A histidine on one of the target's helices sits among the antibody's heavy-chain loops, with a tryptophan against it and the CDR-H3 backbone hydrogen-bonded to it. The target is a stress-response A/B barrel domain-containing protein from leotiomyceta, possibly a single domain of it, and the binder is an antibody Fv. All structures and outcomes here are computed predictions, untested by experiment.

Target sequence: MTVVHIVLFKFRPDVDESHRKTFVKELKALKSLSCVKDQRLVVGGPSITDPIERSKGYQIALLSFHQDPAALAEYQASSEHHRQVTV

Starting design: VH: EVQLVESGGVLVKPGGSLKLSCAASGFTFNYYWMSWVRQTPEKRLEWVATINSDGSKTYYTDDVKGRFTVSRDNARNNLFLQMSHLRSEDTGIYYCSRDTSLGSFAFWGRGTTLTVSS VL: DIQMTQSPTSLSVSVGETVTITCRISENIRLLVAWYQQKEGKSPQLLVYANDLQADGVPSRFSGSGSGTQYSLKINSLQSEDFGNYYCQHDRNHLSTFGGGTKVEIK

Modelled complex:
């Protein structure tokens, strides 16, 4: 059964706009991994939630599809570096 | 400007021990995963070790497991590689790297040369 | 482990020629491949990563492509400063592997 994976990201306070753009670009590149089913990975943002506190300040969303839980685990290992600039 | 400066490479006899250092500046050090990559005399590049942002996870190439330990001091912006039981095949230039979030090596230091020889 | 085979081992080319360097992997899976340039006496520099993402400050004549078992770096209209060694690399499950290298030298 296909596994749907949803992640919300909030940047650390001192991350500037160029690092935010790089973060999004590198997140989108993860769709190319075989562990992402049919390259189905979508990155949304910036958040339009008003006020932003209603979503606890989260600014970026990721939705991805995986063949099974093992594929998700491989994806999570490959994407672990994204915690470099998020909380 | 991102700067990485490795030090500590010397001539060491086989079986010896050595600690390499990498001084980092120009970025928020504790945001980034860091790696050690070495270059053999034949010019081949070999990944050695990686450490995550807070030092809680470390990864090693099979060849160095049990002999090398990567560590970091986030208060002083230093990355380290403690090496023991050195072999002649450990000879090379050791680079430290600030990694991208996709496991590539975006910034490299100037390297420090280790020679393991009788 | 995924094995990487980089080819050719060396190229002898003239300024202005187009060069393609290939990295083949042992399994038919999509990976994120990076490419590095190393000039004589210098540290490696990242050119392209995630198959086709250009690193900051890298000239547009460098481009990456590929999927499955084959990944390539292309240098359009090679310049005199492009001579040196080139390496591919991937990371899977936090274990990283480099290709054997390609020496690009003046004809």

Numbering runs sequentially along each chain and follows no antibody scheme. H: and L: mark the binder's heavy and light chains, and unprefixed residues belong to the target.

The histidine is His81, and H:Trp33 lies against it, Glu80 and Gln84. In CDR-H3, H:Ser101 hydrogen-bonds to Glu26 and His82, while H:Leu102 rests on Glu26 and Leu30. L:Arg30 holds Ser32 and Ser34, and salt bridges join H:Lys57 to Glu80 and L:Arg92 to Glu74. Each mutant is made from, and compared with, the best design so far, called the incumbent.

Under the H:K57H/H:L102R/L:L53D mutant, interaction with the target is predicted to be strongly disfavoured. The old side chains provide the Glu80 salt bridge and packing on Glu26, Leu30 and Lys25. The mutant cannot be placed reliably, so its contacts are unknown. A charge beside nonpolar Leu30 is one plausible cost. The starting design remains the incumbent.

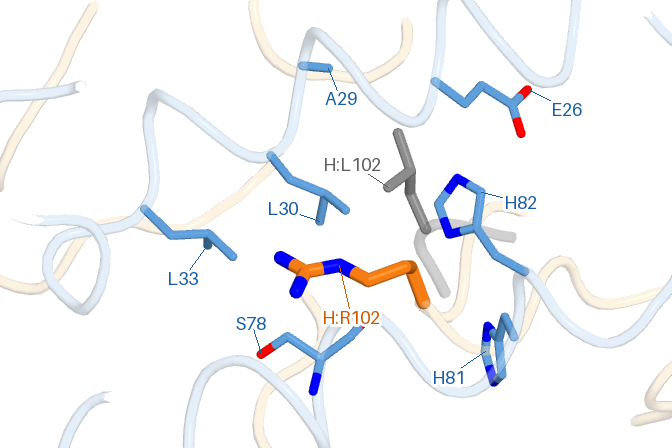
H:L102R laid onto the earlier pose near Glu26, Leu30 and His82, with the old side chain gray, the new one orange and target residues blue. In every panel, a dashed line is a polar contact in that particular model; the text goes by what most predictions agree on, which may be fewer bonds.

L:N93G likely leaves complex formation about unaffected. The CDR-L3 asparagine only grazes Glu74 and Ala77, and glycine grazes Ser79. The pose shifts: H:Trp33 leaves Glu80, His81 and Gln84 for Arg83, H:Asp99 forms a salt bridge with Arg83, and H:Ser101 bonds to Gln84. Gains and losses seem to cancel, and the incumbent stays.

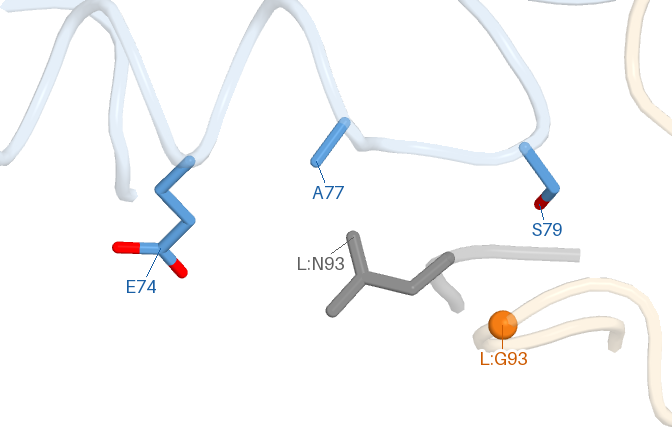
L:N93G with Glu74, Ala77 and Ser79.

Following L:R92K, the modelled complex shows essentially unchanged binding. The shorter lysine in CDR-L3 hardly reaches Glu74, and the salt bridge goes. Elsewhere, H:Trp33 and L:Arg30 lose some contact, while H:Ser53 bonds to Gln84 and L:Arg30 to the Val36 backbone. The bridge appears dispensable, but the replacement is not kept.

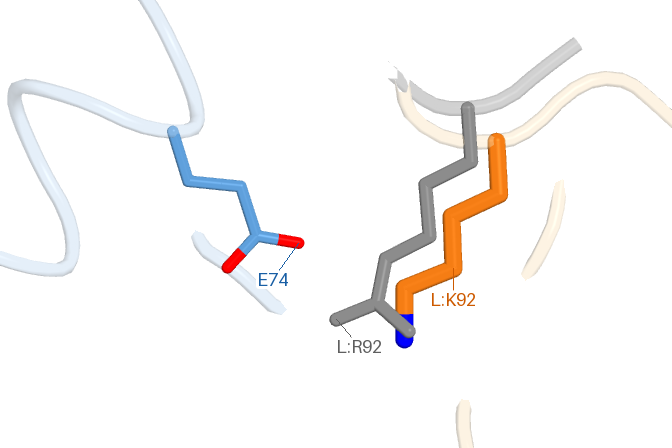
L:R92K beside Glu74.

Predicted affinity following H:Y59H/L:R30Y/L:Y49N/L:H94L, with the incumbent as reference, decreases. H:Tyr59 only brushes Glu80, but the other original residues make hydrogen bonds: L:Arg30 to Ser32 and Ser34, framework L:Tyr49 to Glu26, and L:His94 to Glu80 and the Ala77 backbone. No dependable pose shows which survive, and the mutant is dropped.

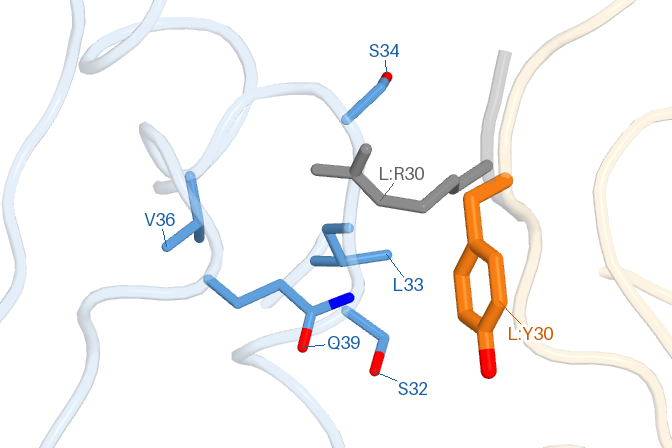
L:R30Y with Ser32, Leu33 and Ser34.

Under H:Y31N/H:S101L/L:L31I/L:N93H, interaction is expected to be favoured. H:Leu101 gives up serine's side-chain hydrogen bonds but keeps the backbone bond to Glu26 and packs among Phe23, Glu26, His81 and His82. This suggests a pocket whose ring-lined walls suit a nonpolar side chain. H:Asn31 trades tyrosine's packing for bonds to Arg12 and the Asp14 backbone, L:His93 bonds to and packs against Glu74, and L:Ile31 just reaches Leu33. H:Tyr32 gains contact with His19, while H:Thr100 loses its bond to His81. The credit cannot be divided, and all four replacements enter the new incumbent.

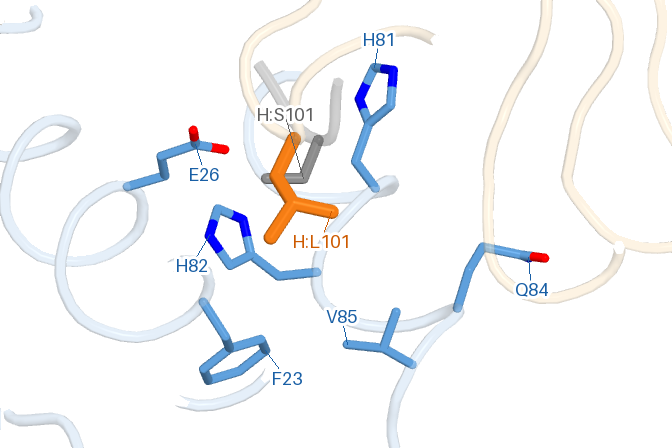
H:S101L among Phe23, Glu26, His81 and His82.

H:D99Q/H:S104A/L:A55L likely favours complex formation. H:Asp99 in CDR-H3 has no steady partner, whereas the longer, neutral glutamine hydrogen-bonds to His81. The other two positions make no lasting target contact before or after. The new bond is the visible explanation, although indirect effects cannot be excluded. All three are carried forward.

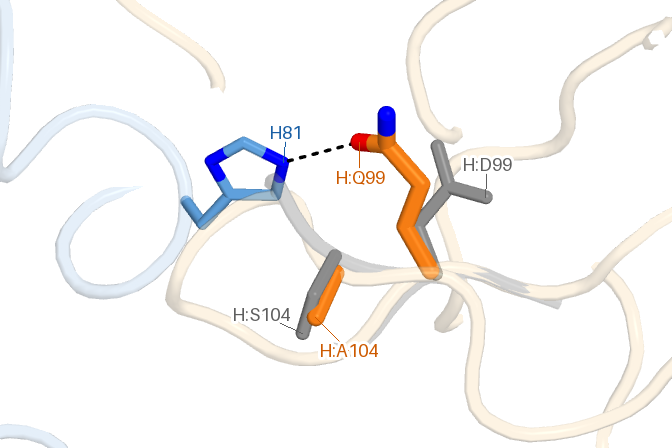
H:D99Q/H:S104A with His81.

Following H:S53R/H:L102V/L:R30Q/L:I31T, the modelled complex shows greatly impaired binding. The shorter H:Val102 keeps Leu30 but loses Glu26. L:Gln30 merely skims Ser32 to Ser34, where arginine packs and hydrogen-bonds. H:Arg53 only brushes Arg83 and Gln84, and L:Thr31 has no steady contact. CDR-H1 also loses contacts with Asp14, His19 and Gln84, so the interface seems to loosen broadly. The incumbent stays.

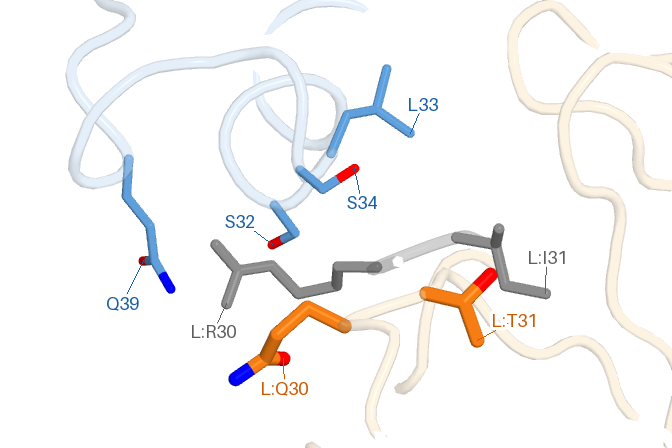
L:R30Q/L:I31T with Ser32, Leu33, Ser34 and Gln39.

Computed affinity following H:T28E/H:L101F/L:R30F falls far below the incumbent's. No trustworthy pose emerges, so explanations rest on the old contacts. Phenylalanine may be too bulky for the pocket around H:Leu101, and it lacks the side-chain hydrogen-bond donors of L:Arg30. H:Glu28 would also bring a negative charge near Asp14. None is kept.

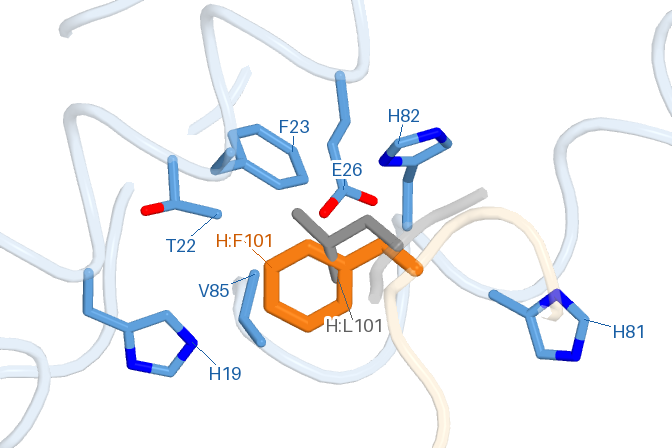
H:L101F among His19, Phe23, Glu26, His81, His82 and Val85.

Under H:T28N/H:N52R/H:L101T/L:L53I, interaction is predicted to be strongly disfavoured. H:Thr101 hydrogen-bonds to Glu26 but no longer reaches Phe23. In CDR-H2, H:Arg52 exchanges packing on Gln84 for a salt bridge to Glu80, while H:Lys57 loses its own bridge and H:Trp33 its bond to Gln84. The new ion pair thus seems only to displace an existing one. H:Asn28 still grazes Asp14, and L:Ile53 touches Glu26 as well as Lys25. The incumbent stands.

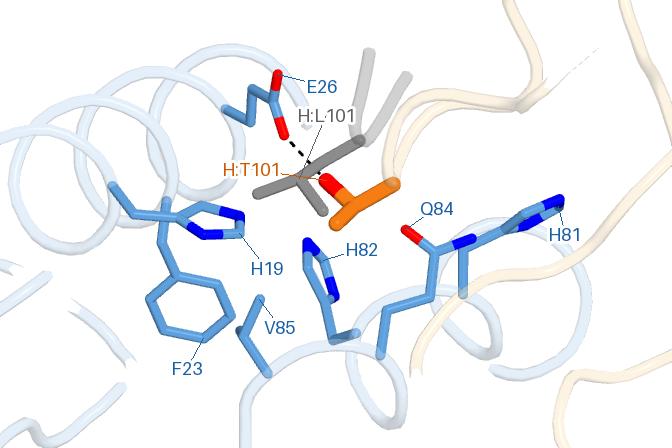
H:L101T with Phe23, Glu26, His81, His82 and Gln84.

L:H94G likely leaves complex formation much as it is. Glycine loses the histidine's bonds to Glu80 and the Ala77 backbone, while L:His93 settles against Ala77 and the H:Ser53 backbone bonds to Gln84. Either these gains compensate or the lost bonds are worth little, as is common where water competes. The histidine is retained.

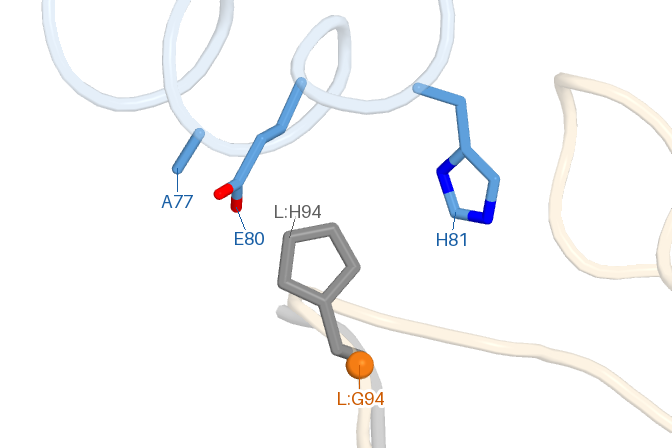
L:H94G with Ala77, Glu80 and His81.

Following H:N52Y, the complex is predicted to show severely impaired binding. Asparagine packs against Gln84, whereas tyrosine scarcely meets Glu80. The H:Lys57 salt bridge, the H:Trp33 bond to Gln84 and the H:Asn31 bond to Asp14 disappear, despite some new packing elsewhere. The same losses accompany arginine here, suggesting that a large side chain disturbs its neighbours. The mutant is dropped.

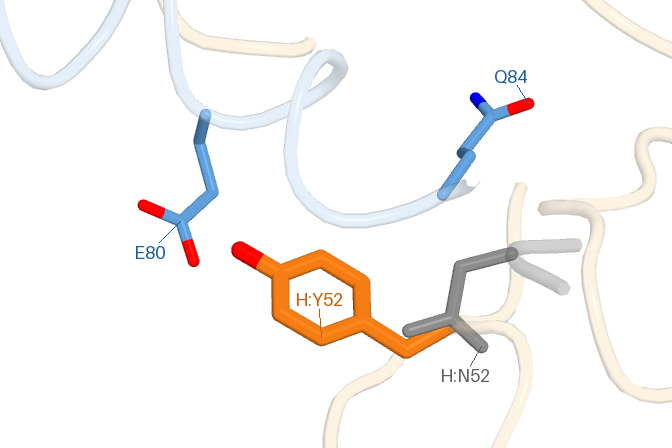
H:N52Y with Glu80 and Gln84.

Expected affinity following L:R30D/L:Y49T/L:A50L decreases sharply against the incumbent. The mutant has no reliable placement. Aspartate reverses the charge and shortens the reach of L:Arg30 at Ser32 and Ser34, threonine is probably too short to reproduce the L:Tyr49 bond to Glu26, and leucine adds bulk near Ala29. Any of these could contribute, and none is kept.

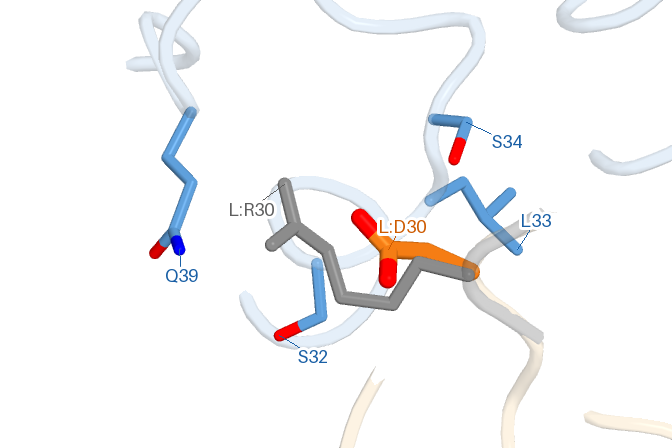
L:R30D laid onto the earlier pose, with Ser32, Leu33, Ser34 and Gln39.

Under H:A106E, interaction is predicted to be favoured. Neither alanine nor glutamate at this CDR-H3 position touches the target steadily, so direct contacts do not explain the gain. Elsewhere, H:Tyr32 now packs against Asp16, H:Leu101 reaches Val85, and L:Arg30 trades packing on Ser32 for a bond to the Leu33 backbone. A change in how the loop sits is possible. This mutant becomes the incumbent.

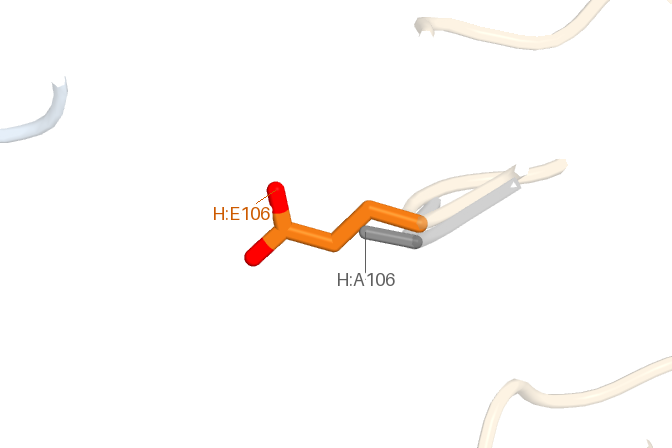
H:A106E, with no target residue close enough to be drawn.

H:Y32F/H:Q99N/L:I29K/L:H93N likely disfavours complex formation. Without the hydroxyl, H:Phe32 keeps His19 but loses Asp16. The shorter H:Asn99 no longer bonds to His81, and L:Asn93 gives up Glu74. L:Lys29 forms a salt bridge with Glu74, where isoleucine only brushes Ser34, but this apparently fails to repay the lost hydrogen bonds. The incumbent stays.

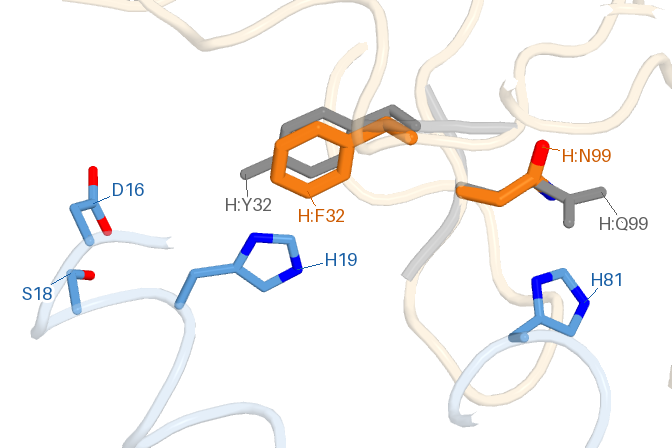
H:Y32F/H:Q99N with Asp16, Ser18, His19 and His81.

Following H:N31L/H:L102A/L:Y49F, the modelled complex shows greatly impaired binding. H:Leu31 rests on Arg12 but cannot supply asparagine's bonds to the Asp14 and Asp16 backbone. H:Ala102 makes a backbone bond to Glu26 but loses leucine's packing there and on Leu30. L:Phe49 still lies against Glu26, without the hydrogen bond. H:Thr28 and H:Tyr32 also let go of Asp16. Polar and nonpolar losses probably add up, and the mutant is dropped.

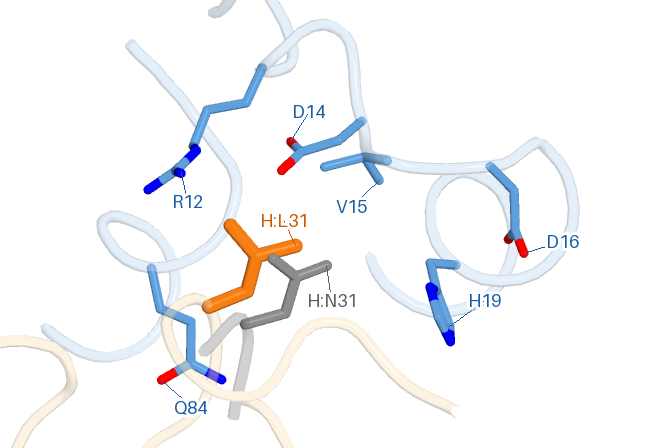
H:N31L with Arg12, Asp14, Val15 and Asp16.

Predicted affinity following H:N31S/H:Y32H/H:L102K, relative to the incumbent, decreases greatly. The pose is too uncertain for contacts to be read. The smaller CDR-H1 residues may fall short of Asp14, Asp16 and His19, and lysine brings a charge toward Leu30 that nearby Glu26 may not offset. The incumbent is unchanged.

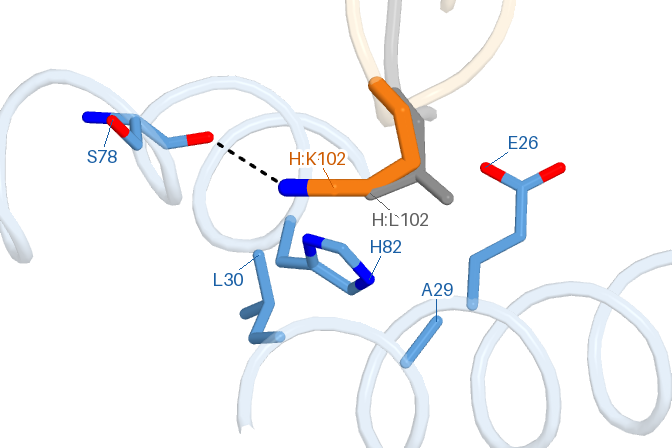
H:L102K with Glu26, Ala29, Leu30 and His82.

The best design overall carries H:Y31N/H:D99Q/H:S101L/H:S104A/H:A106E and L:L31I/L:A55L/L:N93H. It is predicted to bind far better than the start, and its interface is modelled with confidence.

Final design: VH: EVQLVESGGVLVKPGGSLKLSCAASGFTFNNYWMSWVRQTPEKRLEWVATINSDGSKTYYTDDVKGRFTVSRDNARNNLFLQMSHLRSEDTGIYYCSRQTLLGAFEFWGRGTTLTVSS VL: DIQMTQSPTSLSVSVGETVTITCRISENIRILVAWYQQKEGKSPQLLVYANDLQLDGVPSRFSGSGSGTQYSLKINSLQSEDFGNYYCQHDRHHLSTFGGGTKVEIK

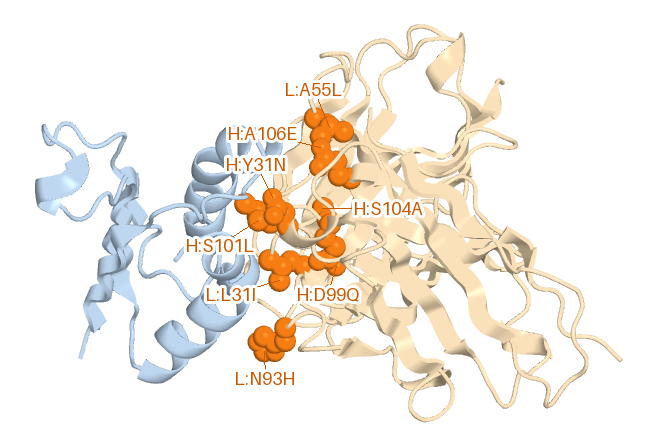
The whole final complex, with the target pale blue, the binder pale orange and side chains that differ from the start as orange spheres.

The predictions favour a binder that sets medium-sized aliphatic side chains against the target's helices. H:Leu101 sits among His19, Phe23, Glu26, His81, His82 and Val85, and H:Leu102 covers Glu26 and Leu30. Mutants with phenylalanine or threonine at the first position, or a smaller or positively charged residue at the second, all fare far worse, though each carries other replacements too.

Around this core, they favour hydrogen-bonding side chains with suitable reach: H:Asn31 and H:Tyr32 at the Asp14 to Asp16 loop, H:Gln99 at His81, L:Tyr49 at Glu26, L:His93 at Glu74 and L:Arg30 along Ser32 to Ser34. That evidence also comes from combined replacements. Single replacements support H:Glu106, which seems to act indirectly, and suggest that the polar contacts of L:Arg92 and L:His94 can be spared. Near Glu80 and Gln84, the predictions favour compact H:Asn52 alongside H:Trp33 and H:Lys57. They argue against bulk at that position, against stripping hydrogen-bonding groups from the rim, and against adding a salt bridge at the expense of contacts already in place.